Side-chain swaps in a minibinder against a DUF3846 protein

The target, a DUF3846 domain-containing protein from Actinomycetes, has the sequence: MGVQAVKIDTEGVATVVDLGENTLKGFYEHIGCQWVDVVRLDPAKGFDMWIDDEGAVLAEPVLNVVATGIARQHGFDWQPYFGTVVFAASNDEGDTIDLPEEDRERLLAISKRWQEAPAR

The starting design is an 80-residue minibinder: LSFFELIDIFFESALKSGGVSPKRFRRIQRELLREFNKRQGPDPEARRRLLDKWRARRAAQRAKFDKGNPAARRVRIPPQ

In silico complex, binder last:
């Protein structure tokens, strides 16, 4: 029914989420903020990262290390990101659409690396 | 080391070594936040100015590659 996306929280946990039919409402629900913004990580593919636009000015900002690292890999190496983020795809019309399976799998795999390290 | 250099070191290390223990992850988060807070200084307006610069830069990049809907991508929704 809704649009599939991948949320990565500040602990580095990636989860496939359903944004629903009203994807803007879905972004707000999963990010939990008063202002969202979009980072066009790969405009040619329509690969987007939705963020808390004011995450850096919260009273207790929580750095999203994994999201910041992913963004840096896409050339966004000039700011950090705070709070939960949601990765989603967009089409040429600007609509939010299902994140392709290969992108969902890649994001989940990155999260697994941060989660499955041996505790030693 | 600078804040961004620390991020690159930790992110690259985790990708190479197959992960980071939960304890080390939390330590990395604390260290990075500490370095970020140092960069802002004591002036609360310095953090707001930095956010404004970041927002403007994201918007400029978006406009360069946008498919004709730049205004539709930035929204403010009141709390429920």
């Amino acid at each position: 029914m809704g649009v599939q996306a991948v949320k990565i929280d500040t602990e580095g946990v990636a989860t496939v989420v359903d944004l629903g039919e009203n994807t803007l409402k879905g972004f707000y629900e999963h990010i939990g903020c008063q202002w969202v913004d979009v980072v066009r990580l790969d405009p040619a593919k329509g690969f987007d990262m939705w963020i808390d636009d004011e995450g850096a000015v919260l009273a207790e900002p929580v750095l999203n290390v994994v999201a910041t690292g992913i963004a840096r890999q896409h050339g966004f190496d000039w700011q950090p990101y705070f709070g939960t983020v949601v990765f989603a795809a967009s089409n040429d019309e600007g609509d939010t659409i299902d994140l392709p399976e290969e992108d969902r799998e890649r994001l989940l795999a990155i999260s697994k690396r941060w989660q499955e390290a041996p505790a030693r | 080391l600078s804040f961004f250099e620390l991020i690159d070191i930790f992110f690259e290390s985790a990708l190479k070594s197959g992960g980071v223990s939960p304890k080390r992850f939390r330590r990395i988060q604390r260290e990075l936040l500490r370095e970020f807070n140092k960069r802002q200084g004591p002036d609360p307006e310095a953090r707001r100015r930095l956010l404004d610069k970041w927002r403007a830069r994201r918007a400029a990049q978006r406009a360069k590659f946008d498919k004709g809907n730049p205004a539709a991508r930035r929204v403010r929704i009141p709390p429920q």

The binder's first two helices cover a largely hydrophobic target surface that includes Leu63, Val65, Pro80 and Trp114. Its third helix faces the target's Trp78 and acidic Asp37, Asp53 and Glu54, and its tail reaches Tyr28 and Trp35. All structures and binding effects here are computed and, however plausible, remain unmeasured predictions. Each mutant is compared with the reference, the best design so far.

V75Y makes no appreciable difference in silico. The binder's tail trades a backbone hydrogen bond to target Tyr28 for ring packing against Trp50 and Gly94, perhaps an even exchange. The starting design remains the reference.

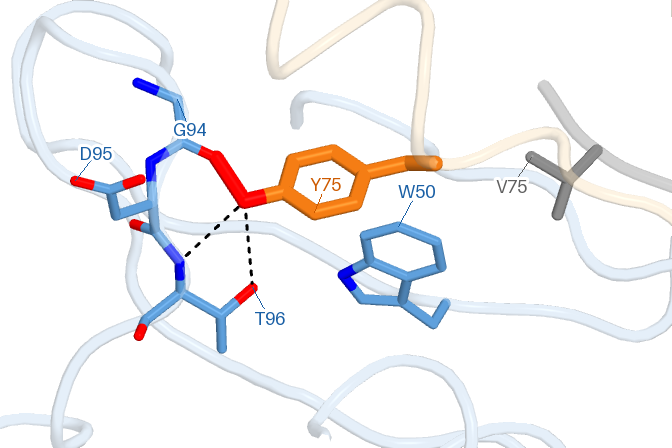
V75Y near target Trp50 and Gly94, with the old binder laid onto the new pose, the old side chain gray, the new orange and target residues blue. In every panel, a dashed line is a polar contact in that particular model; a bond that most other predictions lack is treated as absent in the text.

F25Y+P79K is a better predicted binder and becomes the reference. Like phenylalanine, binder Tyr25 packs against target Glu11 and Trp114, but it also reaches Val65 and Val66 and hydrogen-bonds to the Thr10 backbone. Binder Lys79 rests on target Tyr28 and pairs backbones with Gln34, which proline only grazed. Either swap could contribute.

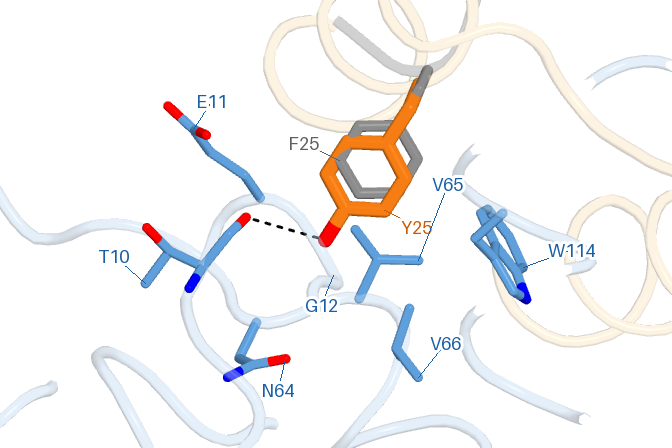
F25Y among target Thr10, Glu11, Val65, Val66 and Trp114.

P78K scores level with the reference and is not kept. Both side chains lie against target Trp35, so this contact seems not to require proline.

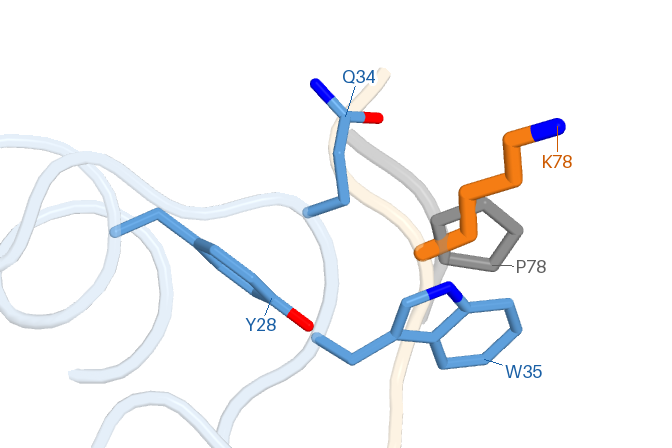
P78K beside target Trp35.

F3L+V75F underperforms in silico. Binder Phe3 lay across target Leu63 and Pro80, whereas the smaller leucine finds no stable partner. Binder Phe75 gains packing on target Val38. Losing the ring at position 3 is the likelier cost, though the swaps are not separated.

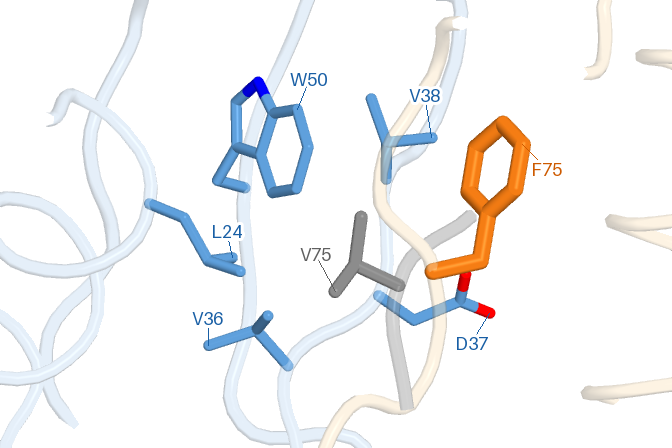
V75F near target Asp37 and Val38.

Q29L+K79Q is inferior by the score. Leucine keeps binder position 29 against target Val65 but cannot make glutamine's hydrogen bonds to the Thr10 and Leu63 backbones. Binder Gln79 only brushes target Tyr28 and Gln34, losing the backbone pairing. Both losses may matter.

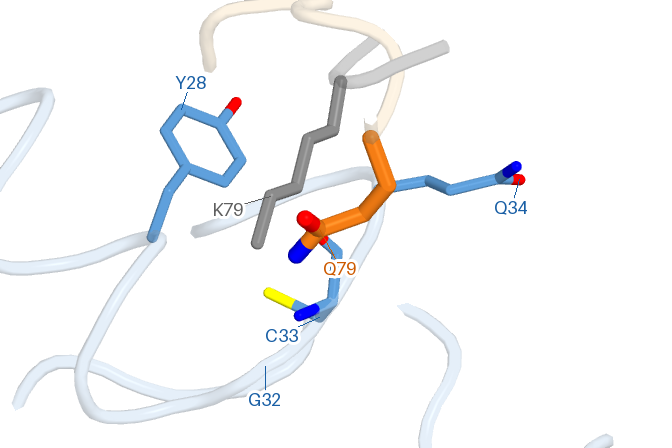
K79Q near target Tyr28, Cys33 and Gln34.

S21G outperforms the reference in silico and replaces it. Binder Ser21 scarcely met the target, while glycine forms backbone hydrogen bonds with target Trp114 and Glu116. Its conformational freedom probably lets the loop settle against this helix end.

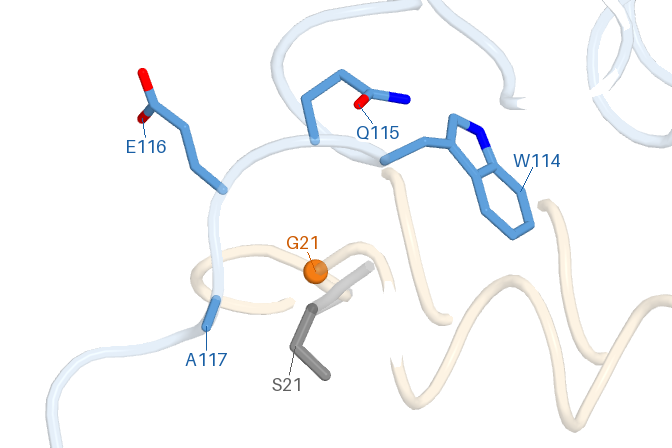
S21G beside target Trp114 and Glu116.

F11V+P22W+R58W+R73H is a far poorer predicted binder, with no reliable placement on the target. Binder Phe11 had packed against target Val66, Gly69, Gln73 and Trp114, and binder Arg58 had formed salt bridges with Asp37 and Asp53. Shrinking the first and neutralizing the second are plausible causes, since the other two positions were peripheral.

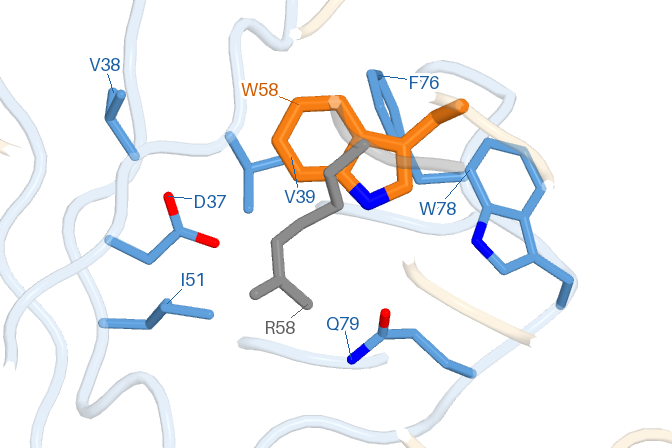
R58W with target Asp37, Trp78 and Gln79.

With Q29E+R57I, the mutant underperforms in silico. Binder Glu29 packs on target Leu63 and Val65 but loses the backbone hydrogen bonds, perhaps because a carboxylate cannot donate them as an amide can. Binder Ile57 retains arginine's contact with target Trp78, pointing suspicion toward position 29.

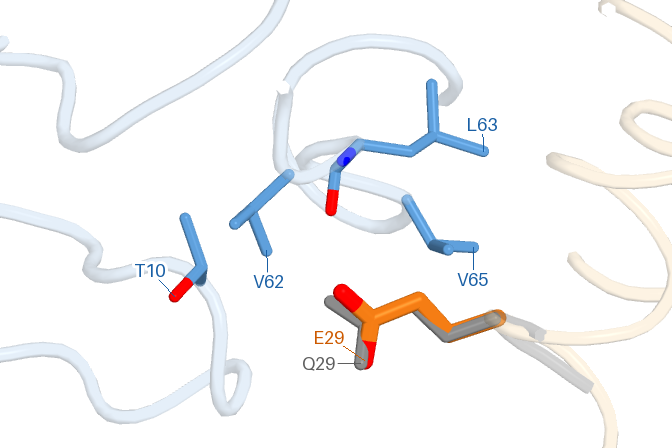
Q29E near target Thr10, Leu63 and Val65.

Q29F+L51I is far inferior by the score. Binder Phe29 also touches target Leu63 and Val65 without hydrogen bonding, while binder Ile51 keeps Val57 and exchanges Glu54 for Ala56. The repeated pattern suggests that packing cannot replace the Gln29 amide, although each replacement comes with a second swap.

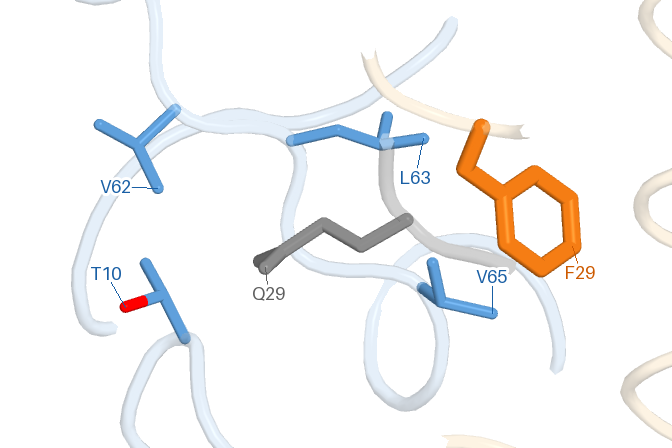
Q29F near target Thr10, Leu63 and Val65.

K16D+I28N+R47F+R48Y underperforms by a wide margin in silico and yields no trustworthy pose. Binder Arg47 had hydrogen-bonded to the target's Ala56 backbone, and Arg48 had paired with Glu54. Aromatic rings suit that acidic edge poorly. Binder positions 16 and 28 made little contact, though Asn28 might disturb the binder's own packing.

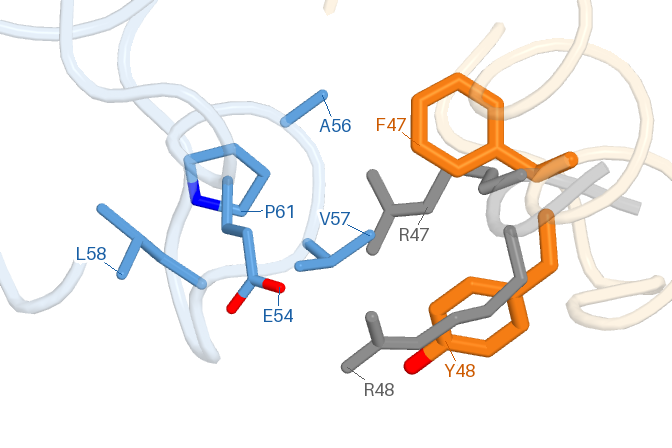
R47F+R48Y near target Glu54, Ala56 and Val57.

L32V alone gives a much poorer predicted binder. Binder Leu32 spans target Leu63 and Val65, but valine reaches only Leu63. The binder's Phe3, Ile7 and Phe11 also lose contacts, suggesting that leucine's length helps seat the first helix as well.

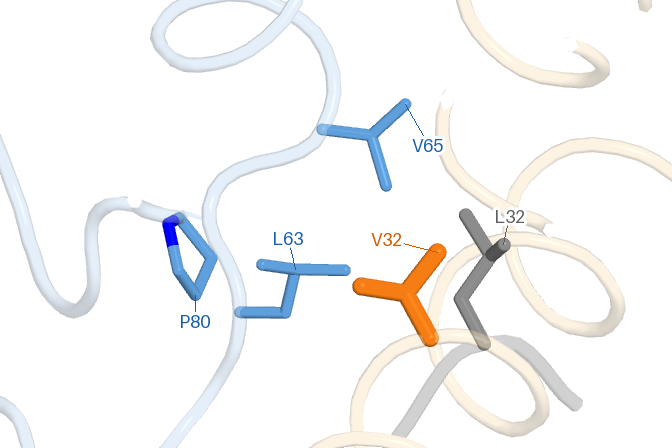
L32V beside target Leu63 and Val65.

F36V is inferior by the score. The binder's ring covered target Pro80 and Phe82, and valine retains only Pro80. The lost aromatic contact probably outweighs what the first helix gains nearby.

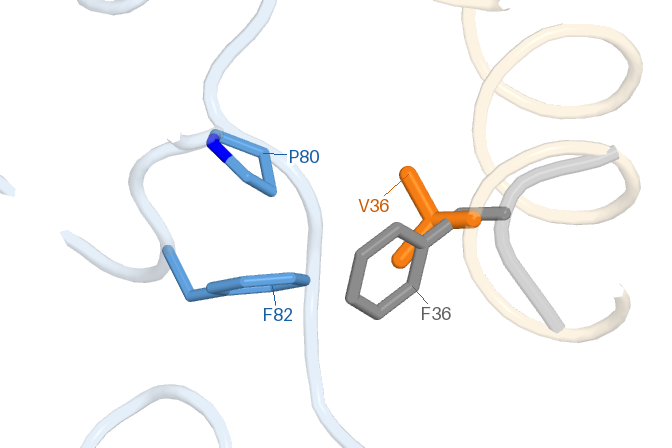
F36V beside target Pro80 and Phe82.

K79P, which restores the starting residue, is a poorer predicted binder. Proline touches target Gln34 but loses the Tyr28 packing and the backbone hydrogen bond, as might be expected of a residue without an amide hydrogen. This isolates a benefit of binder Lys79.

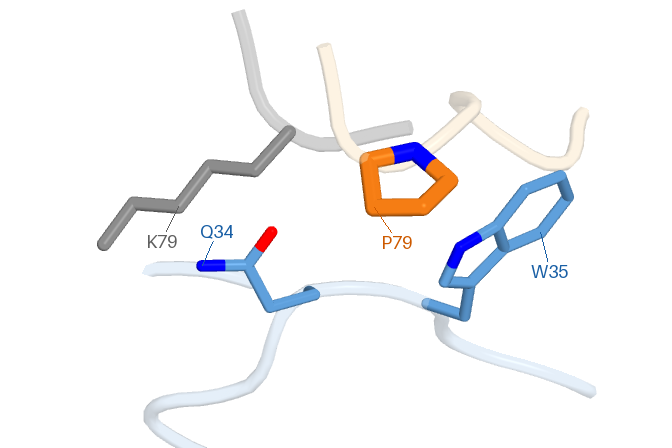
K79P near target Gln34 and Trp35, with the old binder laid onto the new pose.

F10Y+S17G+G18E+I77L is superior by the score, and all four swaps enter the reference. Binder Leu77 keeps isoleucine's contacts with target Leu24 and Tyr28 and adds backbone pairing with Val36. Binder Gly17 preserves a backbone hydrogen bond to target Arg113, while Tyr10 and Glu18 remain marginal. Elsewhere, the first helix gains packing on target Ile70 and Ile110. No single swap can be credited.

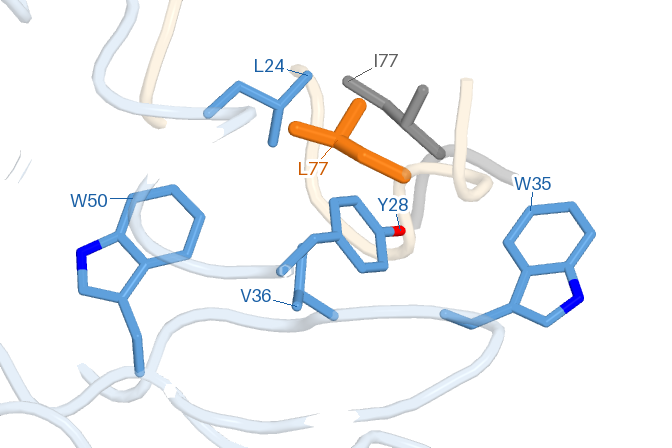
I77L among target Leu24, Tyr28 and Val36.

A14D+Q61I+R62M+G68H falls far below the reference in silico. Methionine forfeits binder Arg62's salt bridge to target Asp37 and its hydrogen bond to the Val38 backbone. Binder Asp14 hydrogen-bonds to target Trp114 but brings charge onto a hydrophobic face. Either could be costly. Binder Ile61 adds packing on target Trp78, and position 68 still has no lasting contact.

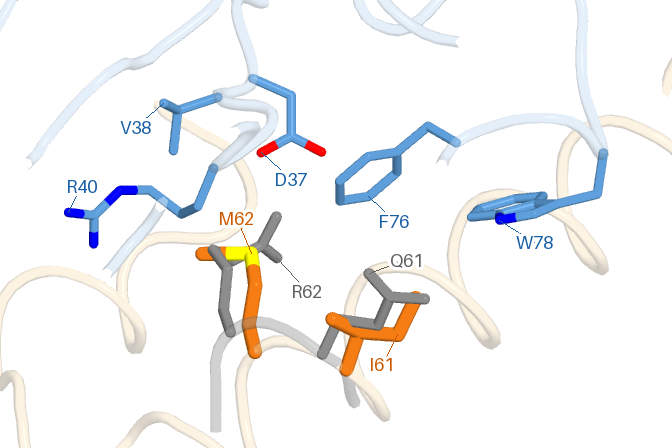
R62M+Q61I near target Asp37, Arg40, Phe76 and Trp78.

W54N+N69L is a poorer predicted binder. Binder Trp54 covered target Trp78, Gln79 and Pro80, and the small, polar asparagine no longer reaches Pro80. Binder Leu69 adds target Gly94 to its Glu93 contact, apparently too little compensation, and the tail loses some packing.

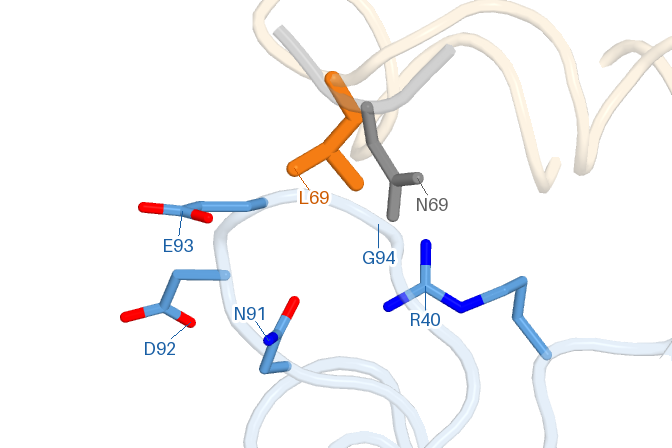
N69L near target Glu93 and Gly94.

F11Y+L15M outperforms the reference in silico and is kept. Binder Tyr11 remains against target Gly69, Ile70, Gln73 and Trp114 but gives up Val66 and Ile110. The longer, flexible Met15 holds target Ile110 and also reaches Arg113. These modest shifts do not clearly explain the gain.

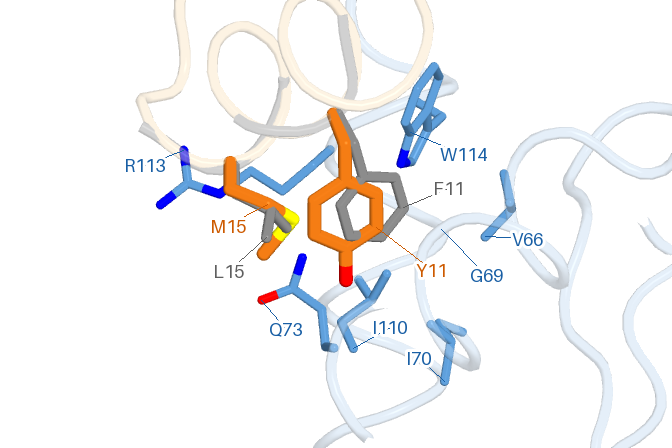
F11Y+L15M among target Ile70, Gln73, Ile110, Arg113 and Trp114.

This mutant is the best design overall, carrying F10Y+F11Y+L15M+S17G+G18E+S21G+F25Y+I77L+P79K. It is a far better predicted binder than the start, with a confidently modelled interface: LSFFELIDIYYESAMKGEGVGPKRYRRIQRELLREFNKRQGPDPEARRRLLDKWRARRAAQRAKFDKGNPAARRVRLPKQ

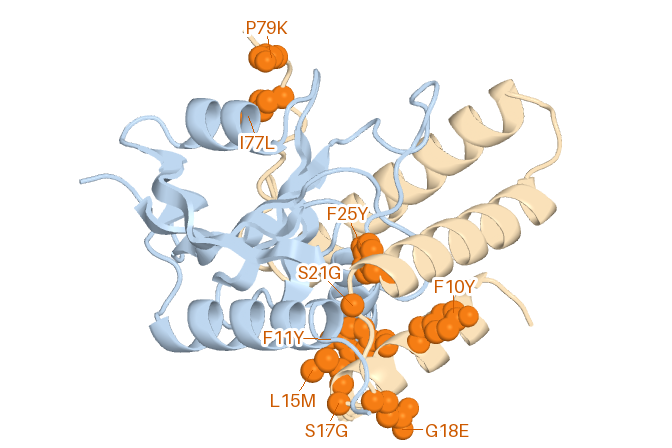
The final complex, with the target pale blue, the binder pale orange and side chains that differ from the start as orange spheres.

The predictions favor a binder that covers the target's hydrophobic surface with large side chains. The clearest cases are leucine at binder position 32, over target Leu63 and Val65, and phenylalanine at 36, over Pro80 and Phe82. Combined swaps also support aromatics at binder positions 3, 11, 25 and 54. Backbone hydrogen bonding appears to secure the edges, favoring binder Gly21 beside target Trp114 and Glu116 and binder Lys79 beside Gln34. Less directly, the results favor binder Gln29 against the target's Thr10 and Leu63 backbones, and arginines at 47, 48, 58 and 62 along its acidic flank.

The predictions argue against shrinking the hydrophobic anchors or placing proline at binder position 79. More tentatively, they discourage replacing the Gln29 amide, neutralizing those arginines or adding charge at position 14. Binder positions 75 and 78 each tolerate the one swap tested there alone.